Side-chain recognition between a minibinder and a Rieske domain-containing protein

The target is a Rieske domain-containing protein from Bacteroidota.

Target sequence: MLIKIANSPEEINFNGEGIALVTLAGKQICIIRNGDNYYACSATCPHASGDLAKGYIDVLGNIVCPVHQYKFNLKNGRHTGGEPYFLKTYQVQNQKDGIFLII

Starting binder sequence: QSLYNAVKEINEKNGKGRIRLRRKVSEYSVEGLFIILRAFKRIHQRYKKLDLRLIKETVREVKRRLKNESSPETRRKLERLLEEFEELKRIAEQ

In silico complex, binder last:
């Protein structure tokens, strides 16, 4: 399902870590700007349900949960340490006519 | 140059809490060091460049502050800064 989330990146309320929290189709989703790239993931950490919107993006481009500092690769949702925790990710499309999320 | 431009862009988005570039790393507040960290990450993402000398100086300064910092909240922030700048250092040394 394709959902338009903004008319331009400037409409997304990214915090100082480059993370914005949105609610779409009954899901809480983090939208992430890192450099020139956009990512999206579930706002709930799969380890212990920490709020990823309160985390940060590390220098390698992983999202870091603020509760236990678990790190997840935003391209594939895998825990970086190899434990079997997987973060649900979503594709973000940055088009001329808007920013879209594929759920 | 690149650092100046990156900091300028970050300051424009922040509104309040703008920083000015300083001659010495020791002149930055903890919040200023986070802005510098964000600037390094942006430069690295765009240009694959890292100023190893400034990174090393920043690592030394953060370690120095950790020796005497008693506030749990400030220690947590300094520990994050240390971790992230150490990773930037490892990348720059490759």
């Amino acid at each position: 399902m394709l959902i338009k989330i903004a008319n331009s990146p400037e409409e997304i309320n990214f915090n100082g870590e480059g993370i914005a929290l949105v609610t779409l189709a009954g899901k809480q989703i983090c939208i992430i700007r890192n450099g020139d790239n956009y990512y999206a993931c579930s706002a709930t950490c799969p380890h212990a349900s920490g709020d990823l919107a309160k985390g940060y993006i590390d220098v390698l481009g992983n999202i870091v949960c603020p509760v236990h500092q678990y790190k997840f690769n935003l391209k594939n949702g895998r825990h970086t340490g190899g434990e079997p925790y997987f973060l649900k990710t979503y594709q973000v499309q940055n088009q001329k006519d808007g920013i879209f999320l594929i759920i | 140059q690149s650092l100046y431009n990156a900091v300028k862009e970050i300051n424009e988005k922040n509104g309040k809490g703008r920083i000015r570039l300083r001659r010495k790393v020791s002149e930055y507040s903890v919040e200023g060091l986070f802005i510098i960290l964000r600037a390094f990450k942006r430069i690295h993402q765009r240009y694959k460049k890292l100023d190893l000398r400034l990174i090393k100086e920043t690592v030394r300064e953060v370690k120095r502050r950790l020796k005497n910092e008693s506030s749990p909240e400030t220690r947590r922030k300094l520990e994050r800064l240390l971790e992230e700048f150490e990773e930037l250092k490892r990348i720059a040394e490759q």

All structures and binding changes described here come from a computational assessment of predicted interfaces, not from measurement.

Trial 1 changes Q to L at position 45 of the binder and is predicted to improve binding. On the binder's second helix, Q45 only grazes target N34 and G35, whereas leucine rests against N34. A nonpolar side chain may settle more readily here than a flexible amide. The variant becomes the running best.

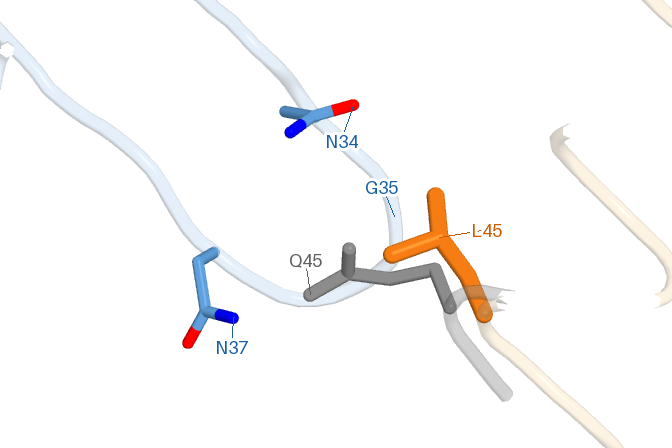
Q to L at position 45 near target N34, G35 and N37, with the old side chain gray, the new one orange and target residues blue. In every panel, a dashed line is a polar contact in that particular model; the description keeps to bonds found in a majority of the models.

Trial 2 combines E to V at position 83, E to I at position 87 and L to I at position 88, and is predicted to weaken binding greatly. These fourth-helix positions had supplied a salt bridge from E83 to target K71, packing from E87 against target V59 and L60, and packing from L88 against V59. The variant cannot be placed reliably on the target, so the loss of the salt bridge is only one possible cause. The edits are dropped.

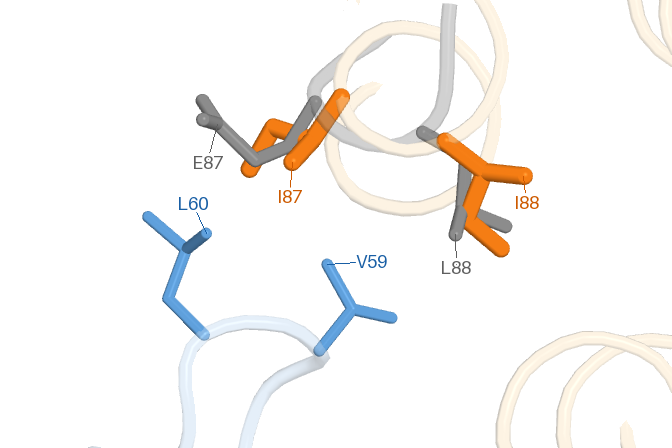
E to I at position 87 and L to I at position 88, beside target V59 and L60.

In trial 3, N to G at position 14, L to Q at position 45 and T to V at position 74 are together predicted to be harmful. Binder positions 14 and 74 make no lasting target contact before or after. The restored Q45 trades packing for a hydrogen bond to target N34. This fits a preference for leucine, although the other edits could act through the binder's fold. The running best keeps L45.

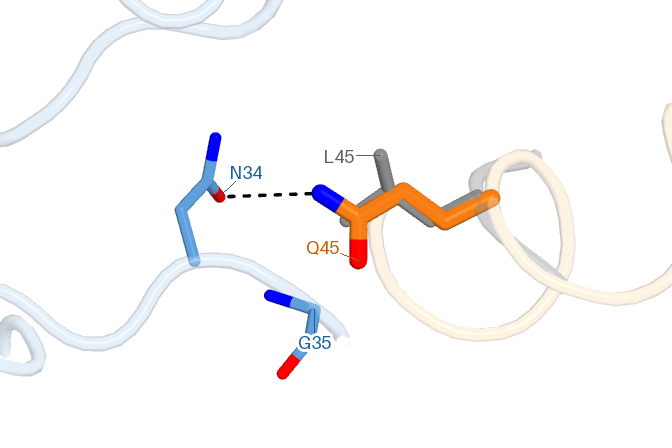
L to Q at position 45, beside target N34 and G35.

Trial 4 makes E to I at position 87 alone, which is predicted to be harmless but brings no clear gain. Isoleucine lies against target V59 and L60 as glutamate did, while binder E84 loses its packing against target Y56. The edit is not kept, but it suggests that I87 alone does not account for trial 2.

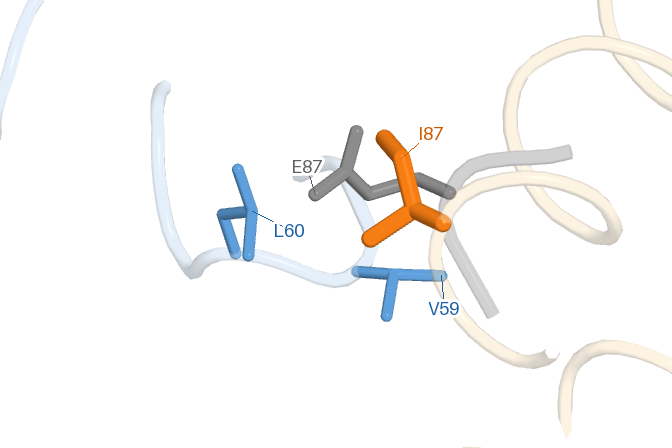
E to I at position 87, beside target V59 and L60.

Trial 5 joins L to M at position 45, E to D at position 83 and E to K at position 87. The set is predicted to destabilize the complex severely and is discarded. No dependable bound structure emerges to show what becomes of the contacts with target N34, K71, V59 and L60. Aspartate retains the charge that pairs with K71, while lysine brings a positive charge to the same stretch of helix and might disturb that pairing.

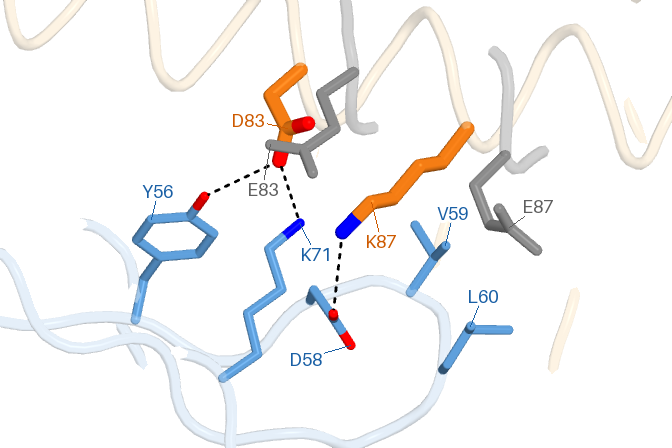
E to K at position 87 and E to D at position 83, with target Y56, D58, V59, L60 and K71.

Trial 6, L to M at position 37 with E to K at position 84, is predicted to impair binding sharply. In the running best, which stands, L37 just brushes target V59, but E84 lies against target Y56 and V59 and hydrogen-bonds to the V59 backbone. Reversing the charge of so engaged a residue seems the likelier cause, though the variant's placement is too uncertain to confirm it.

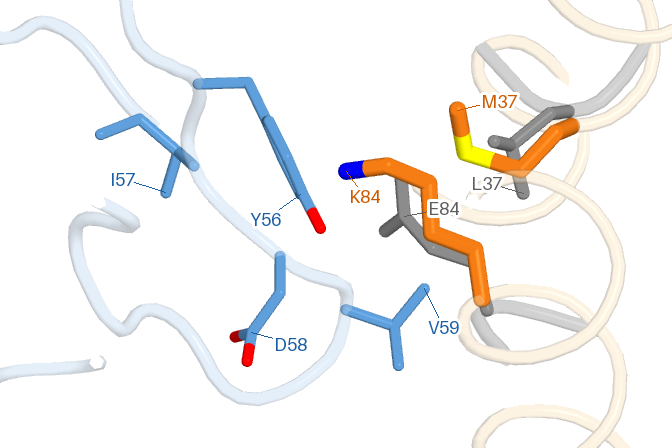
E to K at position 84 and L to M at position 37, overlaid on the earlier design's pose, with target Y56 through V59.

Trial 7 pairs E to T at position 83 with E to S at position 84 and is predicted to be very harmful. The variant has no well-defined binding arrangement and is set aside. Threonine cannot form the salt bridge to target K71, and serine is probably too short to cover target Y56 while reaching the V59 backbone.

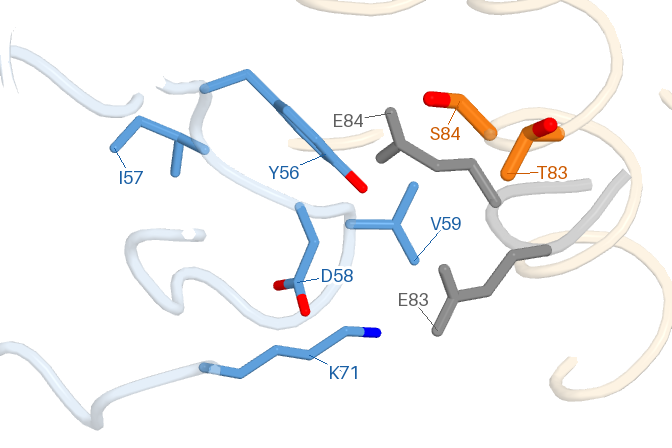
E to S at position 84 and E to T at position 83, with target Y56 through V59 and K71.

Trial 8 brings together Y to Q at position 47, V to L at position 62 and E to I at position 87, and is predicted to strengthen binding. Binder positions 47, in a loop, and 62, on the third helix, have no persistent target contact in either form. I87 preserves the packing against target V59 and L60, while binder K41 gives up packing against V59 and gains a hydrogen bond to target N34. Since I87 alone was neutral, the other edits may help indirectly, perhaps by adjusting how the helices sit. All three enter the running best.

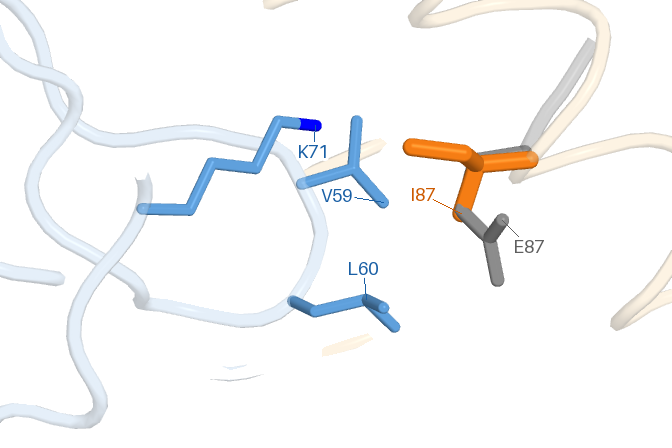
E to I at position 87, with target V59, L60 and K71.

In trial 9, V to I at position 25 and I to L at position 91 are predicted to stabilize the complex. On the binder's fourth helix, I91 only skims target V59 and L60, whereas L91 settles against L60. Leucine branches farther from the backbone, which may help it reach this nonpolar patch. Binder loop position 25 has no regular target contact before or after, but a contribution from it cannot be excluded. Both edits carry forward.

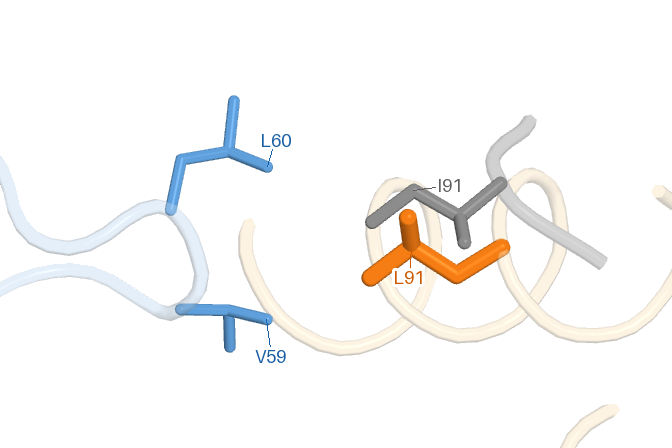
I to L at position 91, beside target V59 and L60.

Trial 10 changes only L to W at position 88 and is predicted to weaken binding drastically. Binder L88 sits against target V59, but with tryptophan no credible bound arrangement is found. The large, rigid ring probably does not fit the space that leucine fills, so L88 stays.

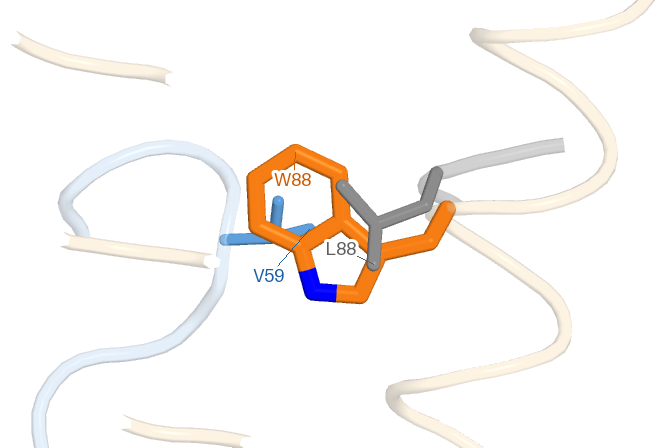
L to W at position 88, beside target V59.

Trial 11 combines L to Q at position 37, L to A at position 45 and L to Y at position 88, and is predicted to be highly harmful. Binder L37 had lightly touched target V59, with L45 against target N34 and L88 against V59. The new contacts cannot be assigned reliably. Another aromatic ring at position 88 suggests crowding again, though added polarity at 37 or lost bulk at 45 could also matter. None is retained.

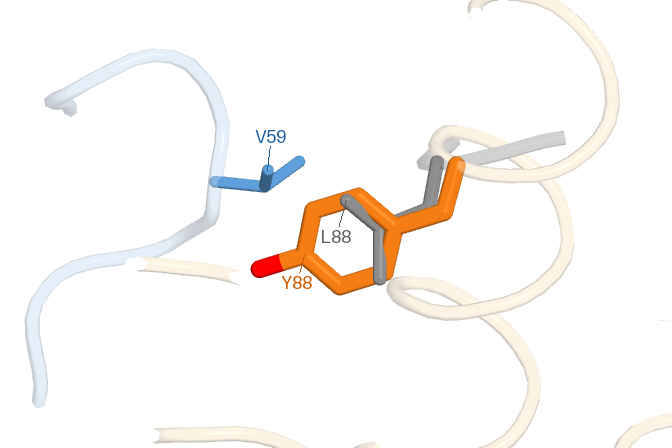
L to Y at position 88, beside target V59.

Trial 12 makes R to Y at position 38 and E to D at position 83, a pair predicted to be helpful. On the binder's second helix, R38 had only glancing contact with target G16, while Y38 hydrogen-bonds to target E17. The shorter D83 keeps the salt bridge to target K71. Binder K41 returns to target V59, losing its bond to N34, and binder E84 regains target Y56. The gain may reflect the new hydrogen bond, the restored packing or both. The two edits join the running best.

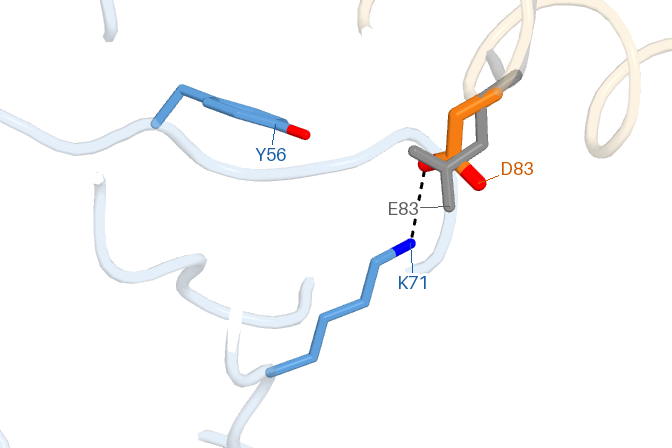
E to D at position 83, with target Y56 and K71.

Trial 13, R to K at position 80 with E to Q at position 84, is predicted to impair binding heavily. On the binder's fourth helix, K80 keeps arginine's salt bridge to target E17 and its packing against Y56. Binder Q84 retains its contacts with target Y56 and V59, including the backbone hydrogen bond, but leaves target D58, which binder I87 now touches. Binder D83 gains a hydrogen bond to Y56 but comes close to the like-charged D58. That repulsion may contribute, yet the contacts hardly explain so large a loss. The running best is unchanged.

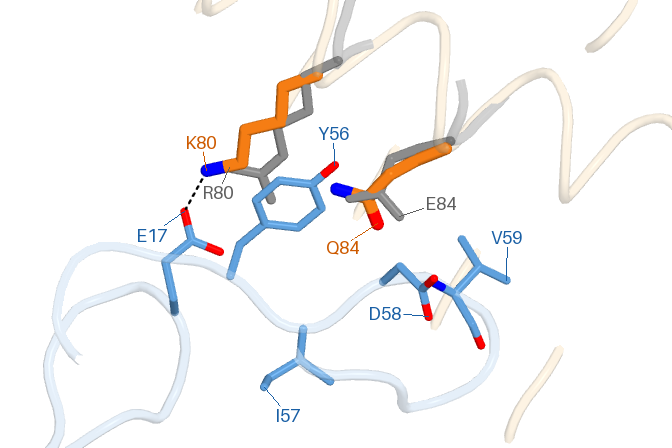
E to Q at position 84 and R to K at position 80, with target E17 and Y56 through V59.

In trial 14, R to D at position 80 and I to V at position 87 are predicted to destabilize the complex greatly. No trustworthy placement results, and neither edit is kept. Aspartate would face target E17 with a like charge where arginine made a salt bridge, plausibly turning attraction into repulsion. Valine also offers less surface to target V59 and L60.

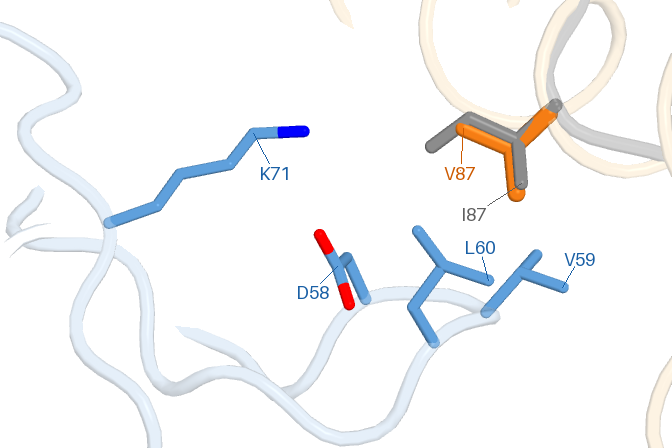
I to V at position 87, overlaid on the earlier design's pose, with target D58, V59, L60 and K71.

Trial 15 couples L to P at position 37 with L to M at position 45 and is predicted to weaken binding severely. Binder P37 still grazes target V59, but M45 loses the light contact that L45 now makes with target N34 and G35. Binder F40 and K41 gain packing against target V59 and D58, respectively, while binder Y38 loses its bond to target E17 and binder E84 leaves target Y56. Proline may distort the second helix and shift the interface. The variant is discarded.

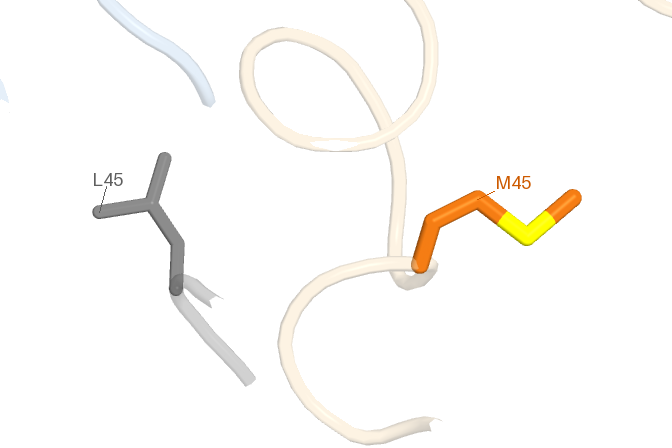
L to M at position 45, with the old binder overlaid on the new pose and no target residue near enough to draw.

Trial 16 makes L to F at position 45 and E to Q at position 84, and is predicted to be strongly harmful. Phenylalanine rests against target G35, which leucine only brushed, and binder Q84 preserves the packing against target Y56, D58 and V59 and the backbone hydrogen bond. The contacts do not explain the loss. Q84 also appears in trial 13, hinting that the charge of E84 matters, but neither trial isolates it. Both edits are dropped.

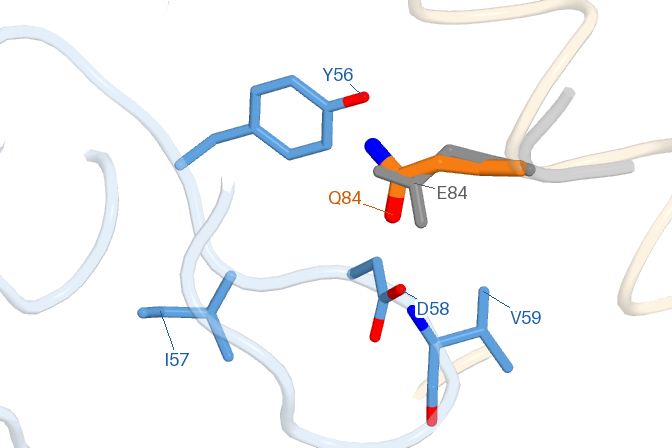
E to Q at position 84, with target Y56 through V59.

The overall best is the design from trial 12, which is predicted to bind far better than the start. It carries I25, Y38, L45, Q47, L62, D83, I87 and L91.

Final binder sequence: QSLYNAVKEINEKNGKGRIRLRRKISEYSVEGLFIILYAFKRIHLRQKKLDLRLIKETVRELKRRLKNESSPETRRKLERLLDEFEILKRLAEQ

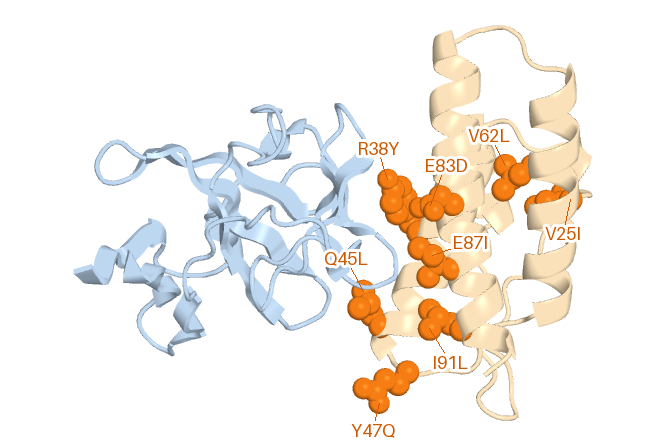
The whole final complex, with the target pale blue, the binder pale orange and side chains that differ from the start as orange spheres.

The predictions favor a binder that covers target V59 and L60 with medium-sized aliphatic side chains, here I87, L88 and L91, although glutamate also serves at position 87. Around this patch they favor complementary charges: binder R80 pairs with target E17 and lies against Y56, and an acid at binder position 83 pairs with target K71. Binder E84 spans target Y56, D58 and V59 and hydrogen-bonds to the V59 backbone. From the second helix, the favored design offers Y38 to target E17, K41 to the backbone of target I57 and to V59, and L45 near target N34.

The predictions argue most directly against a bulky aromatic residue at binder position 88. On the less certain evidence of combined edits, they also disfavor replacing R80 or E84 even conservatively, removing the acid at 83, putting lysine at 87, giving up leucine at 45 and introducing proline into the second helix.